# Changing a minibinder against a DUF3237 protein

The binder covers a broad surface of its target, a bacterial DUF3237 domain-containing protein. One binder strand runs between the target's N-terminal and C-terminal strands, a short helix settles against hydrophobic side chains nearby, and the binder's first strand lies along the target's tail.

Target sequence: MSEGTLEGPRIKARIAMPGGDWYRPGADGFGRPDVRVQFITDDDAVILLHYTGLVQMNDAFTKSAKAGNATRFEDHYMRMAMCFDVGEPKYAWLNQHLFVAEGRLTGKDQIEYHVYRVT

Starting binder, 73 residues: SPPEYRLRIADSAGNVYYVLSDGRVVRARDGSEVDADQFRWRITRRRRPDEPPNSFLNYIFASPADEEARRRR

Modelled complex:
């Protein structure tokens, strides 16, 4: 089964193998993900992603997560800082930028990020 | 004053954009809407049955029954 995707105008990729993931829930109601994920593009390039961030575990977030329901991006503060590591020259431009993302729950144990390049 | 927004971003030329609360992207200069696809991509991740206990997805999605079963093993 697909466990995740990376899709953009010039990139289509899927998760290739399990990465590392360490999540720190906070007493302040914010969780702090620290995640490493590998993608393989449809033309066989490996893209490594490392991200950290903040997740506001408010009522809208937690109730929806447990119920298997979606949230909207504005329902909570869910933000990630993202870095890529790519060997394939076609995608090497990813290595030269930092990215930020906003996140939401889509239902059925899935999350979605909209990812923006920092300029 | 700036509109209600959830993100304020800039491109390499220094143009400023707002990602509004409803998801639209507008230019700060004149409020005109732009196609957000030129600025963003999408990543999805779904919890797997073998998700580690410390993982982000497991912490946020695991049910009480999943937690109880895991503790007994």
């Amino acid at each position: 089964m697909s466990e995740g995707t990376l899709e953009g105008p010039r990139i289509k990729a899927r998760i290739a193998m399990p990465g590392g993931d360490w999540y720190r829930p906070g007493a302040d109601g914010f969780g702090r993900p620290d995640v490493r994920v590998q993608f393989i593009t449809d033309d066989d390039a490996v893209i490594l992603l490392h991200y950290t961030g903040l997740v506001q575990m408010n009522d809208a977030f937690t109730k929806s997560a447990k119920a298997g329901n979606a949230t909207r991006f504005e329902d909570h503060y869910m933000r990630m800082a993202m870095c890529f590591d790519v060997g394939e020259p076609k995608y090497a431009w990813l290595n030269q930028h930092l990215f930020v993302a906003e996140g939401r729950l889509t239902g059925k144990d899935q999350i979605e990020y909209h990812v923006y390049r920092v300029t | 004053s700036p509109p209600e927004y959830r993100l304020r971003i800039a491109d390499s030329a220094g143009n400023v954009y707002y990602v509004l609360s409803d998801g639209r992207v507008v230019r700060a200069r004149d409020g005109s809407e732009v196609d957000a696809d030129q600025f963003r991509w999408r990543i999805t991740r779904r919890r797997r049955p073998d998700e580690p206990p410390n993982s982000f997805l497991n912490y946020i999605f695991a049910s009480p029954a999943d937690e109880e079963a895991r503790r007994r093993r």

All structures and binding outcomes here are computed predictions, with nothing measured in the lab. Each mutant is made from, and compared with, the best design so far, called the incumbent. Changes are always in the binder, and target residues are marked as such.

## A10G, R46Q and F61A

The backbone of A10 hydrogen-bonds to target T119, R46 bonds to target E3, K108 and Q110, and F61 rests on target A65, L105 and I111. With these changes, the binder is predicted to hold the target more loosely. The mutant has no reliable pose. Losing the aromatic ring may hurt, but the three effects cannot be separated.

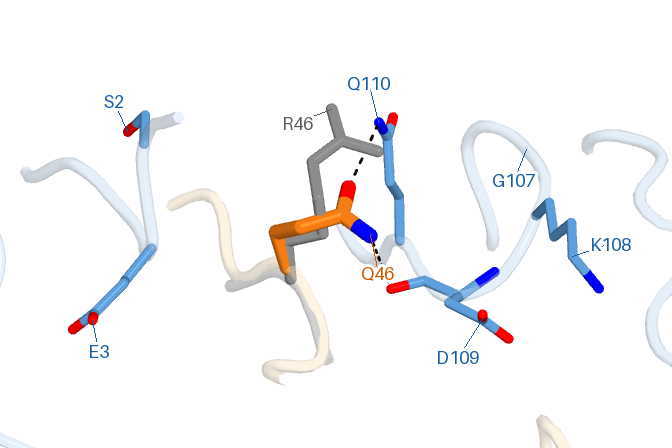
R46Q near target E3, K108 and Q110, with the old side chain gray, the new one orange and target residues blue. Here and below, any dashes link polar atoms that lie close in one sampled model; only those that persist from model to model count as bonds in the text.

## W41K and R45M

On the binder's central strand, W41 nestles among target L6, I11, F84, W93, L94 and F99, while R45 hydrogen-bonds to target Y51 and touches I111. Against the incumbent, predicted binding is stronger, and both changes are kept.

K41 touches fewer residues but still meets target W93, and M45 lies against target V37, Y51 and I111. Both retain their backbone bonds. Methionine plausibly suits this greasy site better than a charged arginine, although neither change is tested alone.

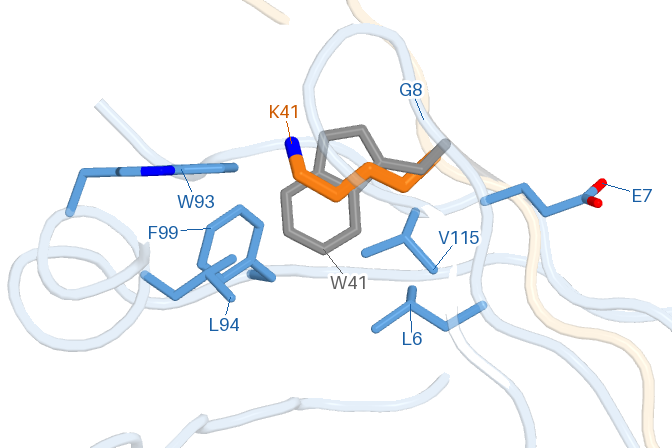
W41K beside target L6, W93, L94 and F99.

## A10S, I43N and F61V

A10 grazes target R117 and T119, I43 sits among target L6, M82, Y113 and V115, and F61 covers target L105 and I111. This mutant is probably a much weaker binder than the incumbent. No dependable pose emerges, perhaps because one hydrophobic anchor turns polar while another shrinks.

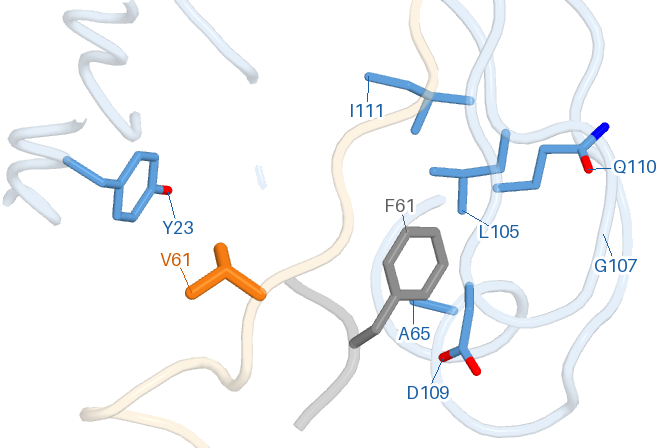
F61V, laid onto the earlier design's pose, near target A65, L105 and I111.

## I43M, N54Y and L57V

I43 occupies its hydrophobic site, loop residue N54 brushes target D21, W22 and Y23, and L57 in the helix touches target I111. The mutant is expected to bind far less strongly than the incumbent. Its placement is uncertain, so contacts offer no explanation. Keeping positions 43 and 57 hydrophobic is not enough in this combination.

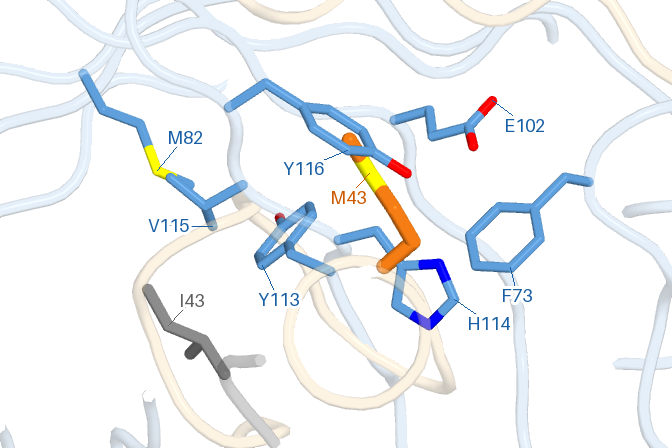
I43M, laid onto the earlier design's pose, near target M82, Y113 and V115.

## R48K and E51W

R48 lies against the target's first three residues and forms a salt bridge with E3. Binder E51 hydrogen-bonds to target S2 but sits near the like charge of D21. With both changes in place, modelled binding loosens.

K48 keeps the salt bridge but no longer rests on target M1 or S2, and W51 finds no steady partner. The reduced hold on the N-terminus may outweigh any relief from repulsion.

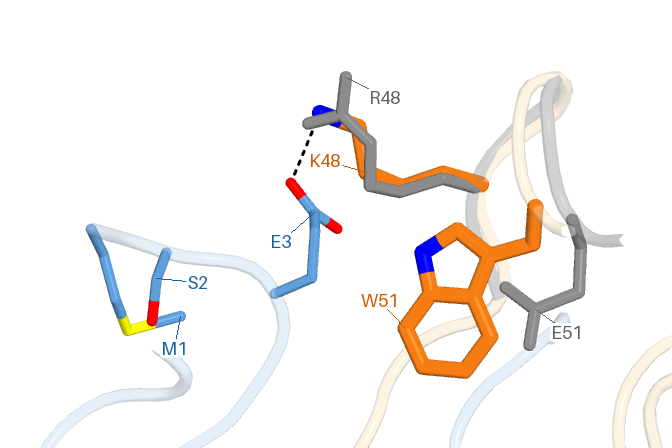
R48K and E51W near target M1, S2 and E3.

## I9V

I9, in the binder's first strand, leans on target Y116. Compared with the incumbent, predicted binding is far stronger, so V9 is carried forward.

Valine still touches target Y116, and the gains appear around it: binder L7 reaches target V100, R8 hydrogen-bonds to target T119, and A10 pairs its backbone with target R117. Some contacts of binder R6 and R42 disappear. Removing one carbon seems to let the strand sit more snugly along the target's tail.

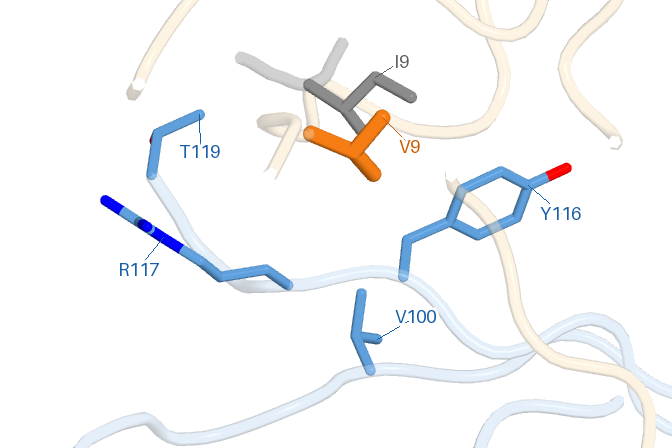
I9V beside target V100, Y116, R117 and T119.

## R40H

R40, just before the central strand, both lies against and hydrogen-bonds to target H114 and Y116. The mutant is likely to be a much weaker binder than the incumbent.

Histidine touches both rings without the hydrogen bonds, and the new contacts of binder L7, R8 and A10 vanish. Arginine may help position the neighboring first strand.

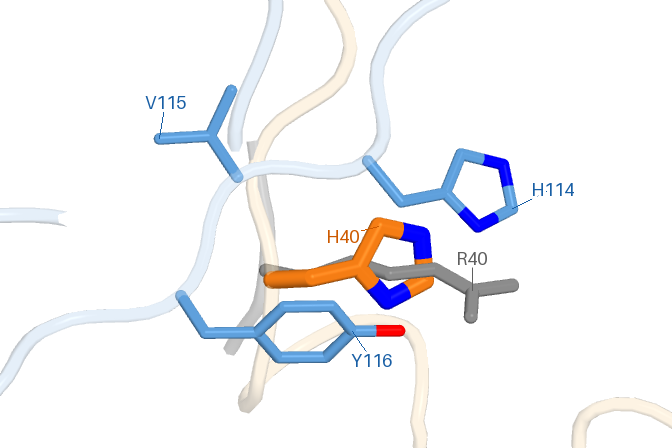
R40H beside target H114, V115 and Y116.

## K41F, I43R and F61W

K41 now contacts target L6, I11, W93, L94 and V115. I43 and F61 remain in their sites around target M82 and L105, respectively. The mutant is computed to bind far less strongly, and no pose can be trusted. Burying a charge at position 43 is a plausible cause, though the two new rings may contribute.

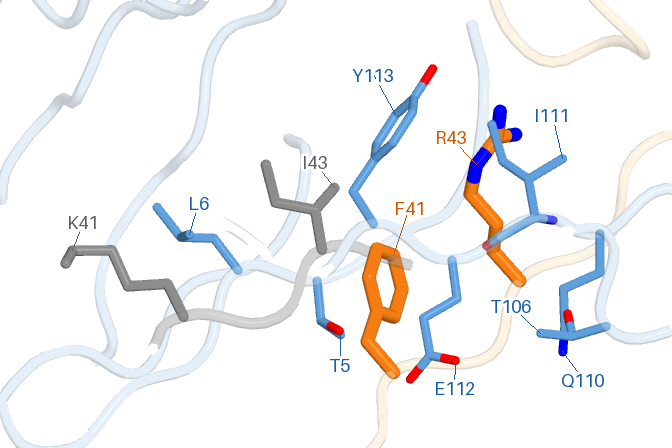
K41F and I43R, laid onto the earlier design's pose, near target L6, I111 and Y113.

## S12W

S12, in a loop, hydrogen-bonds through its backbone to target R117. With tryptophan here, the binder is predicted to grip much more loosely.

W12 keeps that bond and reaches target W93 and H97. However, binder L7 loses target V100, and binder R8 and V16 lose target T119. Accommodating the large ring may pull the first strand out of place, so added contact need not help.

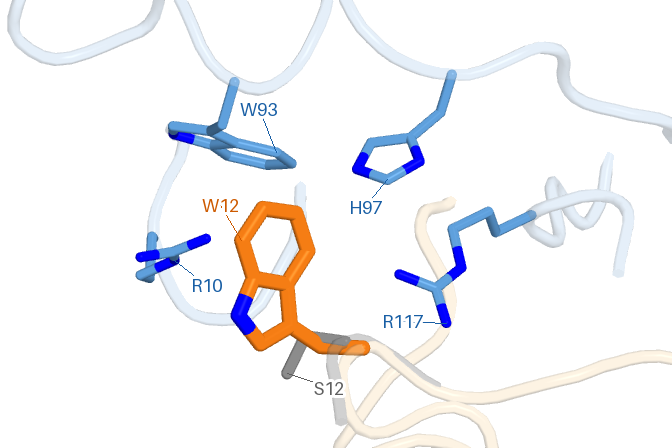
S12W near target W93, H97 and R117.

## V16P, D37A and I60L

V16 rests on target T119, D37 barely reaches target P9, and I60 in the helix meets target M57 and F61. Predicted binding is stronger than the incumbent's, and all three changes stay.

P16 and A37 make only glancing contact. L60 keeps both hydrophobic partners and adds a backbone bond to target K66. Elsewhere, binder R42 gains a salt bridge to target E7, while binder R40 loses its hydrogen bonds. Leucine generally suits helices better than isoleucine, but its share of the gain is unknown.

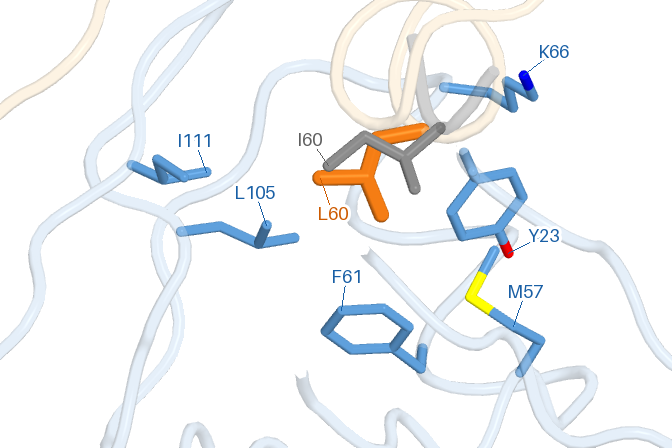
I60L beside target M57, F61 and K66.

## S32R and Q38P

S32 has no steady target contact, and Q38 only skims target P9. The mutant is probably as good a binder as the incumbent, which stays. R32 and P38 are just as uninvolved, suggesting that these peripheral loop positions tolerate change.

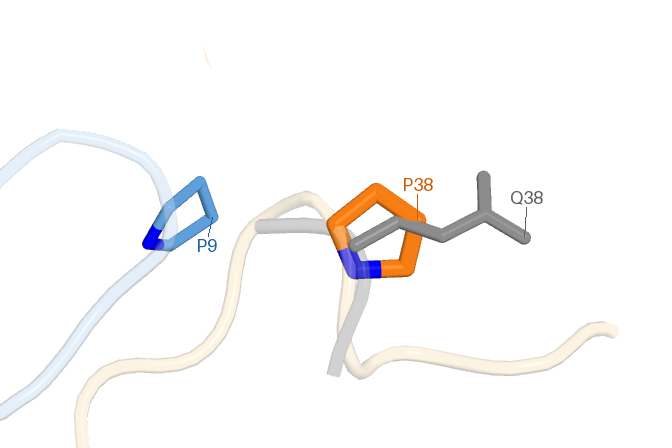
Q38P near target P9.

## R46M, R47Q and L57D

R46 and R47 form salt bridges with target E3 and D109, respectively, and L57 touches target I111. The mutant is expected to bind much less strongly.

The pose shifts. M46 and Q47 keep backbone bonds but lose both salt bridges, and D57 leaves target I111, barely touching target D21. Removing two positive charges and adding a negative one probably suits this acidic region poorly.

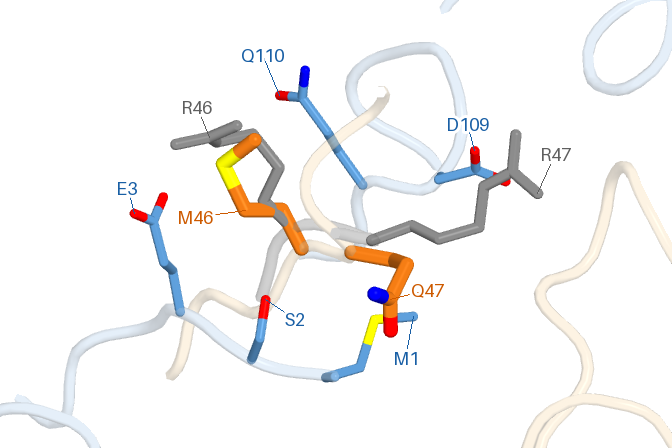
R46M and R47Q near target E3, D109 and Q110.

## S12A and Y59R

S12 bonds through its backbone to target R117. Y59 lies on target Y23 and P25, with a backbone bond to K66. After these changes, predicted binding is about the same, and the incumbent stands.

Both backbone bonds survive, and R59 touches target Y23 but not P25. Alanine probably fits at position 12 because, like serine, it is small.

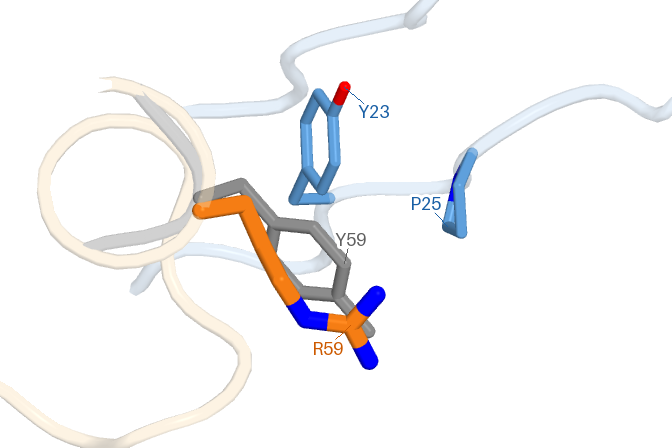
Y59R beside target Y23 and P25.

## Q38P and Y59R

These changes are now paired, replacing Q38 at the fringe near target P9 and Y59 on target Y23 and P25. Against the incumbent, modelled binding is equivalent, so neither is kept.

P38 stays peripheral, while R59 touches both of tyrosine's partners. Arginine's long side chain can apparently stand in for the ring.

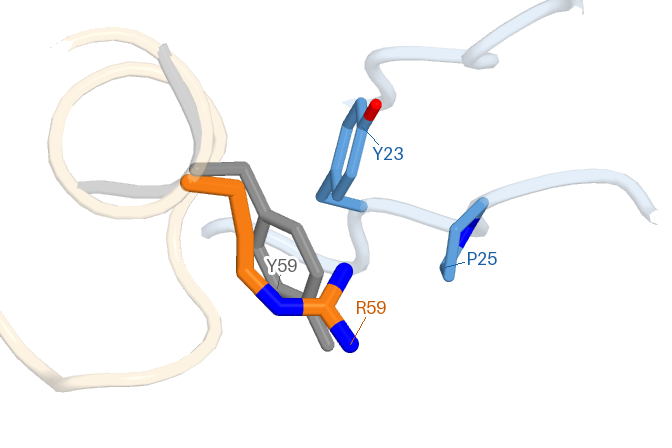
Y59R with target Y23 and P25.

## M45G, E51A and L60I

M45 contacts target Y51 and I111, binder E51 sits near target D21, and L60 meets target M57, F61 and K66. The mutant is probably a weaker binder than the incumbent.

G45 retains only its backbone pairing, A51 has no steady contact, and I60 touches only target F61. Lost hydrophobic packing is a likely reason, and glycine may also loosen the strand.

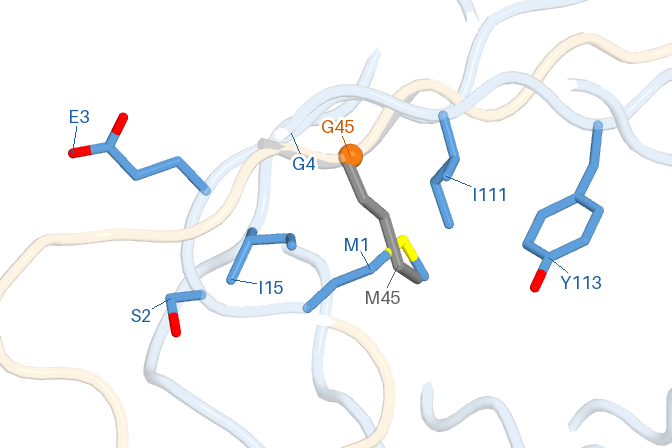
M45G near target I15, I111 and Y113.

## R40L and L60I

R40 rests on target H114 and Y116, and L60 on target M57 and F61. The mutant is predicted to bind far less strongly.

Both new side chains keep these partners, but position 60 loses its bond to target K66. As with R40H, binder R8 and A10 lose their bonds to the target's tail. The incumbent's R40 already lacks hydrogen bonds to the target, so its length or charge may be what matters, though L60I clouds the comparison.

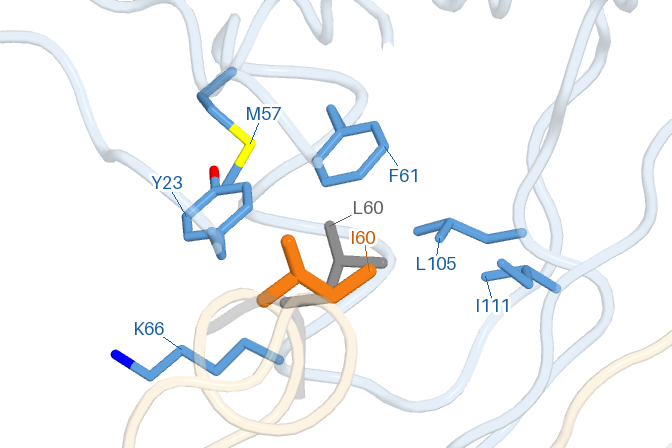
L60I beside target M57, F61 and K66.

## L7V, L57M and L60I

L7 lies against target V100, E102 and Y116, L57 against target I111, and L60 against target M57 and F61. With these changes, computed binding becomes much looser.

V7 loses all three partners and only grazes target R79. Binder M57 and I60 keep their hydrophobic contacts, although binder positions 59 and 60 lose their bonds to target K66. Valine may be too short at position 7, but it is not tested alone.

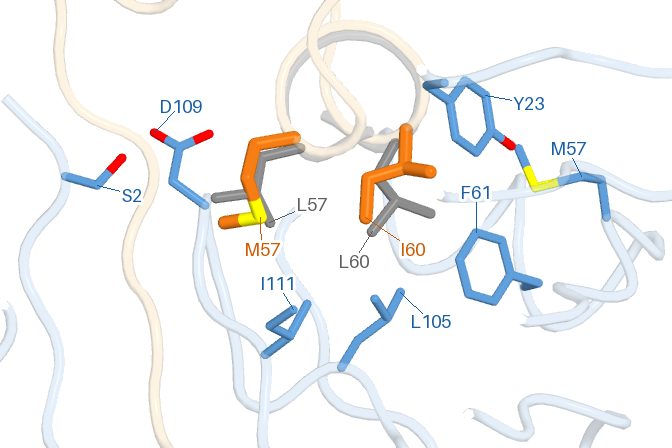
L60I and L57M near target M57, F61 and I111.

## The resulting design

The best design carries I9V, V16P, D37A, W41K, R45M and I60L. It has a confidently modelled interface and is predicted to bind far better than the start.

Final binder: SPPEYRLRVADSAGNPYYVLSDGRVVRARDGSEVDAAQFRKRITMRRRPDEPPNSFLNYLFASPADEEARRRR

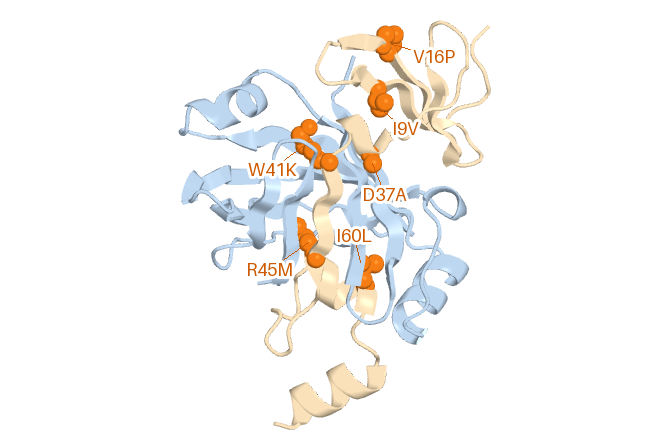
The whole final complex, with the target pale blue, the binder pale orange and side chains that differ from the start as orange spheres.

## What the predictions favor

The predictions favor a central strand, binder residues 41 to 47, paired through its backbone with both ends of the target. Hydrophobic I43 and M45 fill the space beside it, while R42, R46 and R47 meet target E7, E112, E3 and D109. In the helix, F56, L57, L60 and F61 supply further hydrophobic cover. Most evidence for these positions comes from combined changes.

The clearest preferences concern the target's tail around Y116: valine over isoleucine at binder position 9, arginine at 40 and a small residue at 12. Leucine at 7 also appears useful, whereas positions 32, 38 and 59 accept the substitutions tried.

The predictions argue against bulk at 12, shortening 7 or 45, removing the positive charges at 46 and 47, and replacing I43 or F61, since every mutant that alters either lacks a reliable pose.